A nanobody against a plant phosphatidylethanolamine-binding protein

A glutamate on a surface loop stood out at this site, ringed in the starting model by the nanobody's tyrosine, arginine, glutamine and tryptophan side chains. It belonged to the target, a phosphatidylethanolamine-binding protein from a flowering plant. Nothing was measured in the lab: every structure and every effect here was a computational prediction.

Target sequence: MASDEFRLVSPAINHEGRLPRKYTDEGQGAKKNLSPPLEWYNVPEGTKTLALVVQDIDAPDPNGPIVPWTVWVVVNIPPTLKGLPEGFSGKEEEMEGDYAGIKEGVTDLKVPGWRGPKLPSHGHRFEFKLYALDDEVHLGNKVTKDKLLEAIEGHVLGEAVLVAIF

Starting nanobody: EVQLVESGGGVVQPGGSLRLSCAASGFTFIPYGMYWYRQAAGIERELIASIRYNGKTRYVDSVKGRFTISRDNSENTMYLQMNSLRAEDTGLYYCAANVRVDRRLNTRQYWGQGTLVTVSS

Computed backbone of the complex, before any changes:
Amino acid sequence: MASDEFRLVSPAINHEGRLPRKYTDEGQGAKKNLSPPLEWYNVPEGTKTLALVVQDIDAPDPNGPIVPWTVWVVVNIPPTLKGLPEGFSGKEEEMEGDYAGIKEGVTDLKVPGWRGPKLPSHGHRFEFKLYALDDEVHLGNKVTKDKLLEAIEGHVLGEAVLVAIF
Amino acid sequence: EVQLVESGGGVVQPGGSLRLSCAASGFTFIPYGMYWYRQAAGIERELIASIRYNGKTRYVDSVKGRFTISRDNSENTMYLQMNSLRAEDTGLYYCAANVRVDRRLNTRQYWGQGTLVTVSS
Repeated sequence: MASDEFRLVSPAINHEGRLPRKYTDEGQGAKKNLSPPLEWYNVPEGTKTLALVVQDIDAPDPNGPIVPWTVWVVVNIPPTLKGLPEGFSGKEEEMEGDYAGIKEGVTDLKVPGWRGPKLPSHGHRFEFKLYALDDEVHLGNKVTKDKLLEAIEGHVLGEAVLVAIF
Repeated sequence: EVQLVESGGGVVQPGGSLRLSCAASGFTFIPYGMYWYRQAAGIERELIASIRYNGKTRYVDSVKGRFTISRDNSENTMYLQMNSLRAEDTGLYYCAANVRVDRRLNTRQYWGQGTLVTVSS
């Protein structure tokens, strides 16, 4: 017997579709630091918390040597939540209820939170990866992607992926 | 097709022991962690033990020190040794695997049918 697939989607982004301009730092209509909305389904049984890592997996240039760049880190997401609203990033201190314990880590841009992409090349895949974890991982606002991945080693019950193209 | 088949459940007295087995097929066993869940009557199914591909284990507090999870990668089989059983351990025991089964890299959780463990005098 099998459960339905653990899935990450966005009402604003089709999987492998274009990252809408409003979530970027490029061109007319860009909002720079507006994070996209996310929804998820079929969180694995046994999940105690969720974590999100978003990376440009074609940085710096999809045609050259790749050094993936982390652009968003979100931790301590309760498994009872079904998503993050548009513009969630940067509102940590304003959040109530089930959102109140959620923290944003430090990205490769050296700041917490979603920063809209502005890149000299296009065709970059931005991978949104949601981790379902079997234990609480007590990480604060200073967590990096590397520290998060180290801390969750052995705790991952499942992953779900959404890809946006810049 | 991924299949998981539990065996070894039965009736035991308090303080007794049982060994559960989970035979796995339909996927490459070695890179994946394996999990034991239990479901008592009227309660949500709970994760109680896990074992990583490299043999590292985790347990919930209620079974720690009494239950031992292990795996035999050559036989594609996971085990749960249950010692010092208590009435509260009564329930259906499920094995599970969390397998990436498509190109989207999403996880699908697979379950056995469950094996019943009854602890009663």

Numbering runs sequentially along each chain and follows no antibody scheme. That glutamate, target Glu45, formed a salt bridge with the binder's framework Arg45. CDR3 ran along the target's N-terminal segment and its strand from Leu157 to Leu162, while CDR1 and CDR2 met the stretch from Glu153 to Leu157. Each mutant was made from, and compared with, the best design so far, called the baseline.

Asn106Asp, in CDR3, ranked worse than the starting design. The asparagine had hydrogen-bonded to target Glu5 and the backbone of Val161, and lay against Ala160. The mutant could not be placed reliably, so its contacts were unknown. Aspartate has the same shape but lacks the amide donor, and its charge probably sat badly beside Glu5.

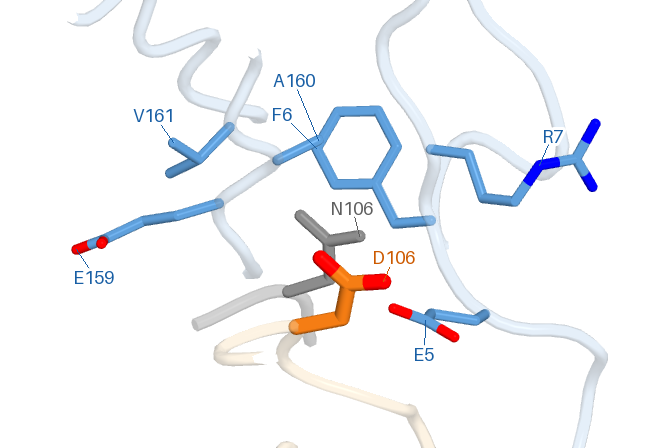
Asn106Asp laid onto the earlier pose, with the old side chain gray, the new one orange and target residues, including Glu5, Ala160 and Val161, blue. Here and below, any dashes link polar atoms that lie close in one sampled model; the discussion ignores those that don't recur across predictions.

Next door, Leu105Gly increased predicted affinity and became the baseline. Leucine and glycine alike only grazed target Glu159 and Val161, and the differences lay with their neighbors. Binder Val101 now rested on target Glu5, Arg104 hydrogen-bonded to target His15 and Thr107 packed against target Glu159, though Asn106 left target Ala160. Glycine's backbone freedom may have let the loop settle more comfortably.

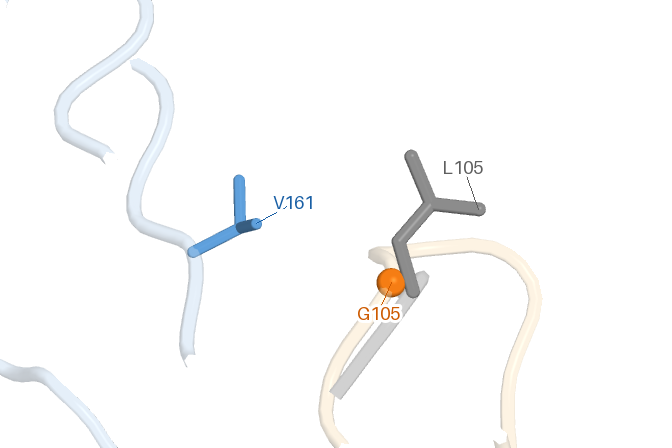
Leu105Gly beside target Val161.

Asp102Glu, also in CDR3, scored above the baseline and was carried forward. The aspartate had held its negative charge close to target Glu5, whereas the glutamate made no lasting contact in this model. Binder Arg100 gained a salt bridge to target Glu159, and Asn106 settled against target Phe6 and Ala160. The extra methylene plausibly gave the carboxylate more room to move near another acid.

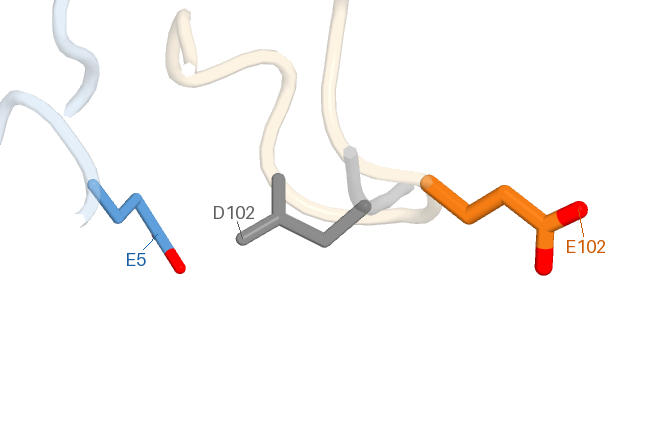
Asp102Glu with target Glu5.

Arg104Glu gave a poorer predicted binder. In the baseline, this CDR3 arginine donated hydrogen bonds to the backbone of target Leu8 and Val161 and lay across His15 and Val161. Glutamate merely brushed Val161, and the bridge from binder Arg100 to target Glu159 went too. A carboxylate cannot donate to backbone carbonyls, which likely accounted for part of the drop.

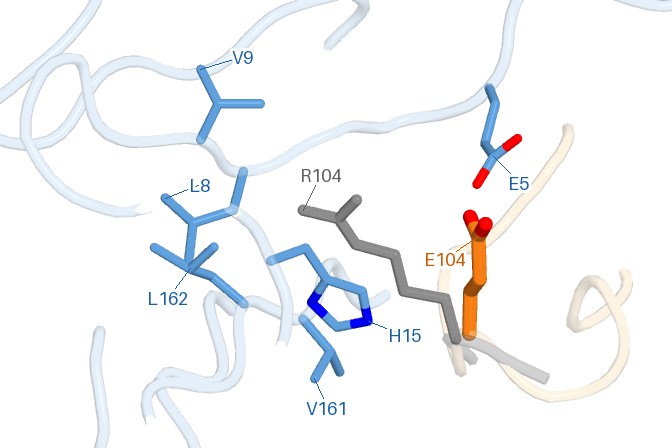
Arg104Glu near target Leu8, His15 and Val161.

In CDR2, Arg52Phe left predicted affinity about where it was, so the arginine stayed. It had formed a salt bridge with target Glu153 and leaned on Gly154. The phenyl ring gave up the bridge but covered both Gly154 and His155, while binder Tyr32 reached target Val156. The added packing seemed to make up for the lost charge pair.

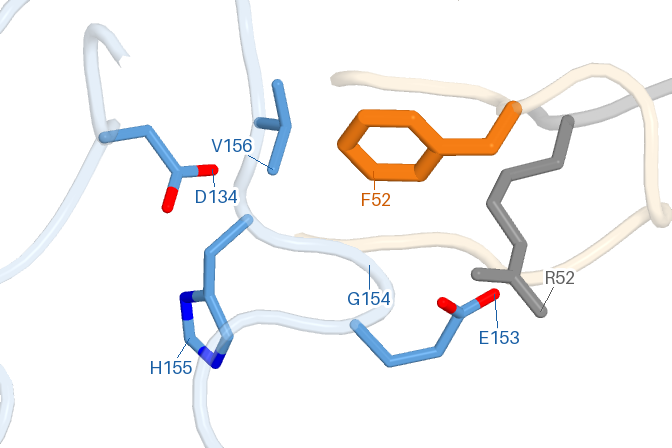
Arg52Phe by target Glu153, Gly154 and His155.

The CDR1 mutant Tyr35Lys was expected to be a weaker binder. Tyrosine had sat on target Leu157 and hydrogen-bonded to the backbone of Val156. Lysine made only glancing contact with target Glu45, and the nanobody shifted. Binder Tyr32 picked up target Val156, Gly158 and Glu159, but the framework lost its Tyr37 hydrogen bond and Arg45 salt bridge to target Glu45, and Arg52 came off target Gly154. The ring may have helped seat the binder on this nonpolar patch.

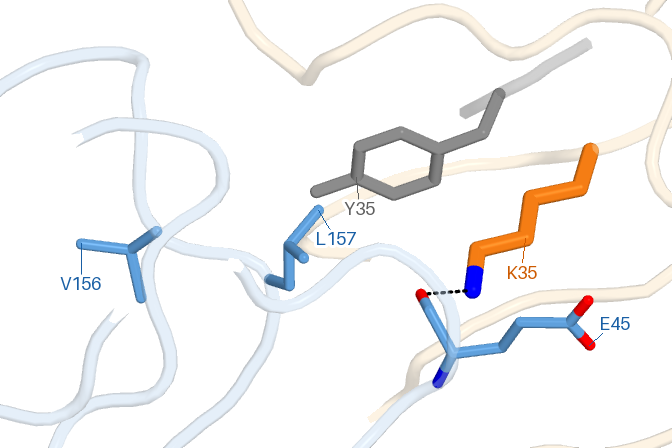
Tyr35Lys with target Glu45, Val156 and Leu157.

Arg104Gln ranked level with the baseline and was not kept. Glutamine lacked the arginine's bond to target Leu8, but it preserved the packing on His15 and Val161 and the bond to the Val161 backbone, and it hydrogen-bonded to His15 as well. Set beside the similarly sized glutamate, it suggested that a hydrogen-bond donor mattered more here than a positive charge.

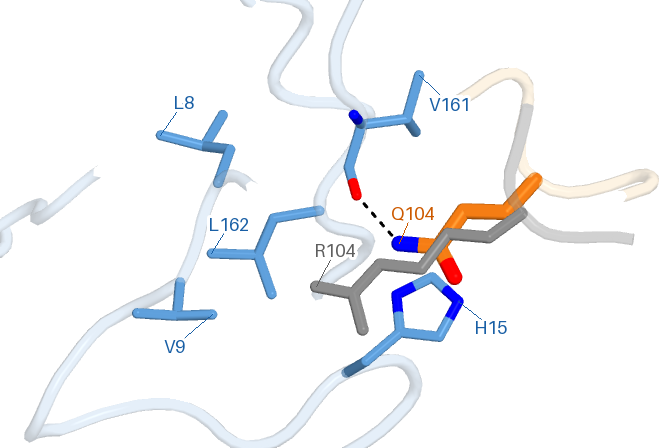
Arg104Gln among target Leu8, His15 and Val161.

Further along CDR3, Arg108Gly made no real difference to the ranking, and the baseline stood. The arginine had stretched over target Ala2, Ser3 and Glu5, bonding to the Ser3 backbone and pairing with the Glu5 carboxylate. Glycine hardly reached Glu5, and binder Trp111 lost its hydrogen bond to target Ser3. New packing may have compensated, with binder Tyr32 on target Val156 and Leu157, and binder Arg45 on target Glu45.

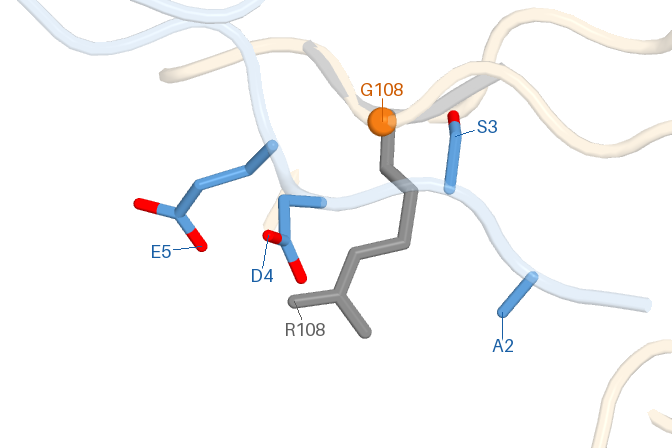
Arg108Gly alongside target Ala2 through Glu5.

With Arg52Ser, predicted affinity decreased. Serine kept neither the salt bridge to target Glu153 nor the packing on Gly154, and offered no stable contact in return. Over in CDR3, Arg104 stopped packing on target Val161 and Arg108 let go of target Ser3. Since phenylalanine had been tolerated, the position apparently needed enough bulk to reach the target's loop, charged or not.

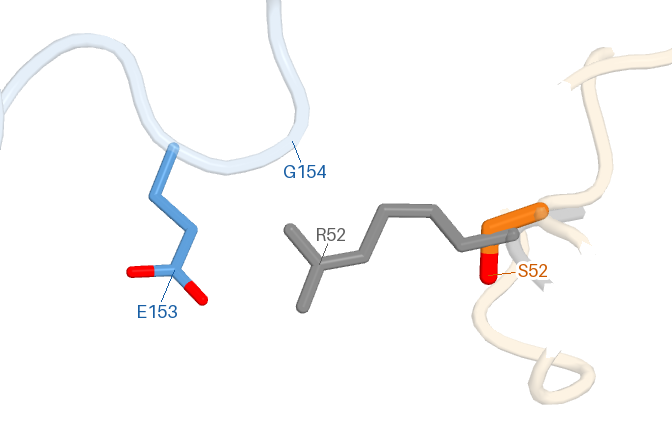
Arg52Ser facing target Glu153 and Gly154.

Phe29Ser, in CDR1, was a better predicted binder and became the new baseline. Neither side chain touched the target consistently. Nearby, however, binder Tyr32 now lay against target Gly158 and Glu159 and hydrogen-bonded to the latter. The effect was presumably indirect, with loss of the bulky ring allowing CDR1 to present its tyrosine differently.

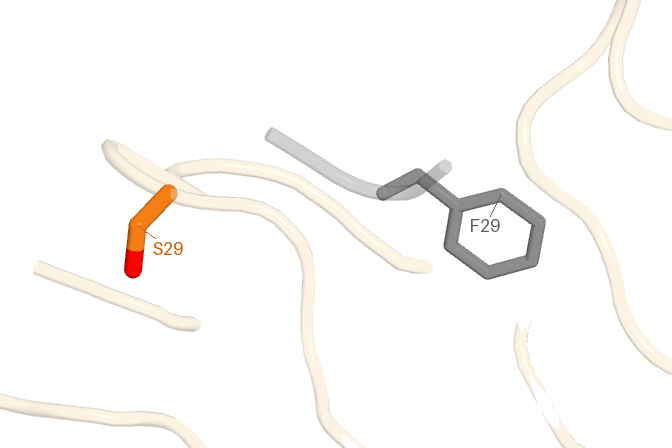
Phe29Ser with the old binder laid onto the new pose and no target residue near enough to draw.

Arg104Trp scored below this baseline. The arginine's hydrogen bonds to target His15 and to the backbone of Leu8 and Val161 all disappeared, leaving the indole just skimming Val161. Tryptophan does carry a donor, but on a broad, rigid ring that probably could not be aimed like the flexible tip of arginine or glutamine.

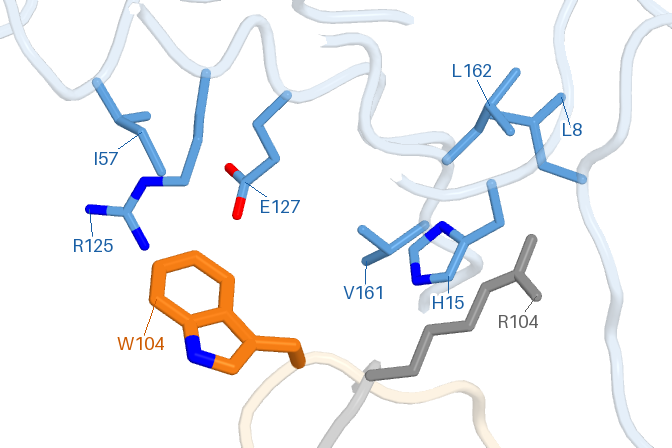
Arg104Trp with surrounding target residues, including Leu8, His15 and Val161.

At the base of CDR3, Asn98Met scored about even and was not adopted. Asparagine had hydrogen-bonded to the backbone of target Leu157, while methionine only lightly met Leu157 and Pro44. Framework Leu47 gained packing on target Leu157, and binder Arg108 and Gln109 traded contacts with target Ala2 and Ser3 for contacts with Asp4. The gains and losses may simply have cancelled.

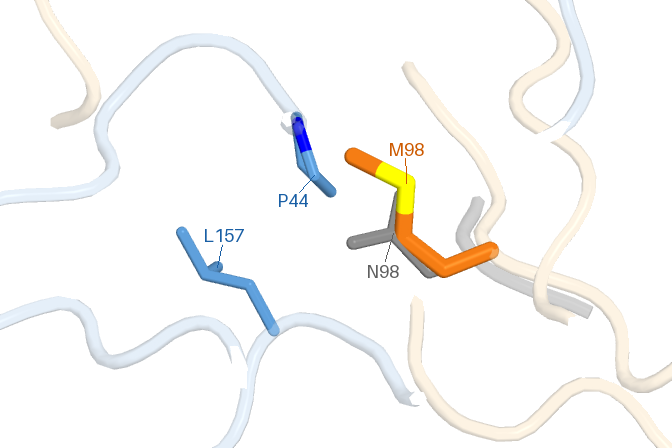
Asn98Met near target Pro44 and Leu157.

Arg108Gly came up again, now on the baseline carrying Ser29, and this time ranked worse. Once more the packing on target Ala2, the bond to the Ser3 backbone and the salt bridge to Glu5 were lost. The only gain was a hydrogen bond from binder Arg52 to the backbone of target Gly154. Perhaps binder Tyr32, already engaged, had less compensation to offer, though the contacts did not settle this.

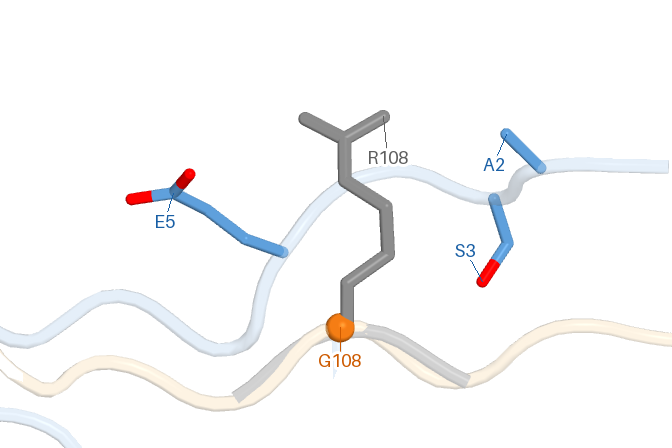
Arg108Gly next to target Ala2, Ser3 and Glu5.

Predicted affinity fell with Tyr35Arg. Arginine lay against target Leu157 just as tyrosine had, so the contacts gave no explanation. Together with the lysine mutant, the result suggested that an aromatic ring suited this spot better than a flexible, positively charged chain.

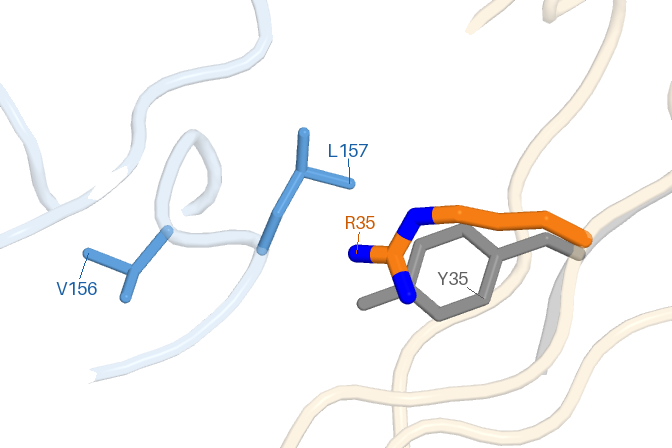
Tyr35Arg beside target Val156 and Leu157.

Asn106Leu was expected to be a far weaker binder. Leucine packed against target Glu5 and Arg7 but could not replace the amide's hydrogen bonds to Glu5 and the Val161 backbone. Binder Arg104 also lost its bonds to the backbone of target Leu8 and Val161 and its packing on His15. Extra packing by binder Tyr32, Thr107 and Arg108 evidently did not make up for that. Leucine and aspartate both lack a side-chain donor, which pointed to the amide as an anchor for this part of CDR3.

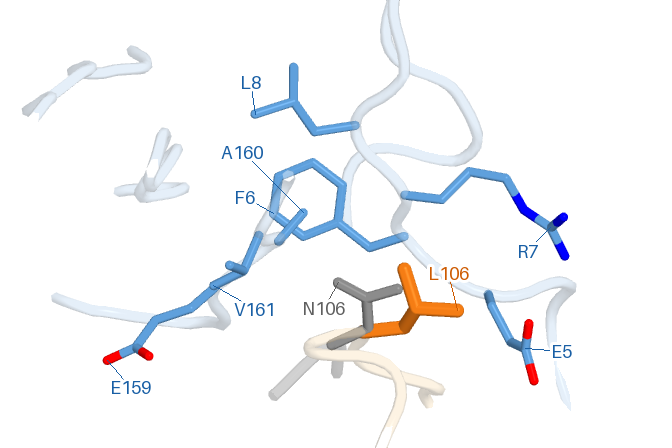
Asn106Leu amid target Glu5, Phe6, Arg7 and Val161.

The best design of the series was Phe29Ser/Asp102Glu/Leu105Gly. It ranked far better than the start, and its interface was predicted with moderate confidence.

Final nanobody: EVQLVESGGGVVQPGGSLRLSCAASGFTSIPYGMYWYRQAAGIERELIASIRYNGKTRYVDSVKGRFTISRDNSENTMYLQMNSLRAEDTGLYYCAANVRVERRGNTRQYWGQGTLVTVSS

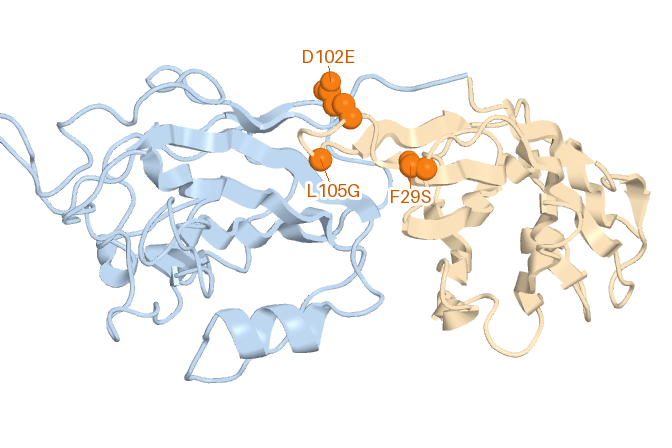
The whole final complex, with the target pale blue, the binder pale orange and the swaps Phe29Ser/Asp102Glu/Leu105Gly as orange spheres.

Against this acidic site, the predictions favored a binder that hydrogen-bonded to exposed target backbone. CDR3 carried much of that, with asparagine preferred at binder position 106 and a long, flexible donor, arginine or glutamine, at 104. Arginine was the safer choice at 108, opposite target Glu5. Elsewhere they favored tyrosine at 35 over target Leu157 and a large side chain at 52 against target Gly154, while 98 accepted asparagine or methionine. The backbone pairing by binder Thr107, Gln109 and Trp111, the hold of Tyr37 and Arg45 on target Glu45, and the salt bridges from Arg58 to target Asp134 and Asp135 all appeared in the final model, but those positions were never varied.

The swaps that raised predicted affinity all lay at positions with little direct contact: serine at 29, glycine at 105 and glutamate at 102, even though that glutamate was again near target Glu5 in the final model. They seemed to help neighbors such as binder Tyr32, Arg100 and Arg104 engage. The predictions disfavored acids or large nonpolar groups at 104 and 106, positive charges at 35, a small side chain at 52 and, once Ser29 was present, glycine at 108.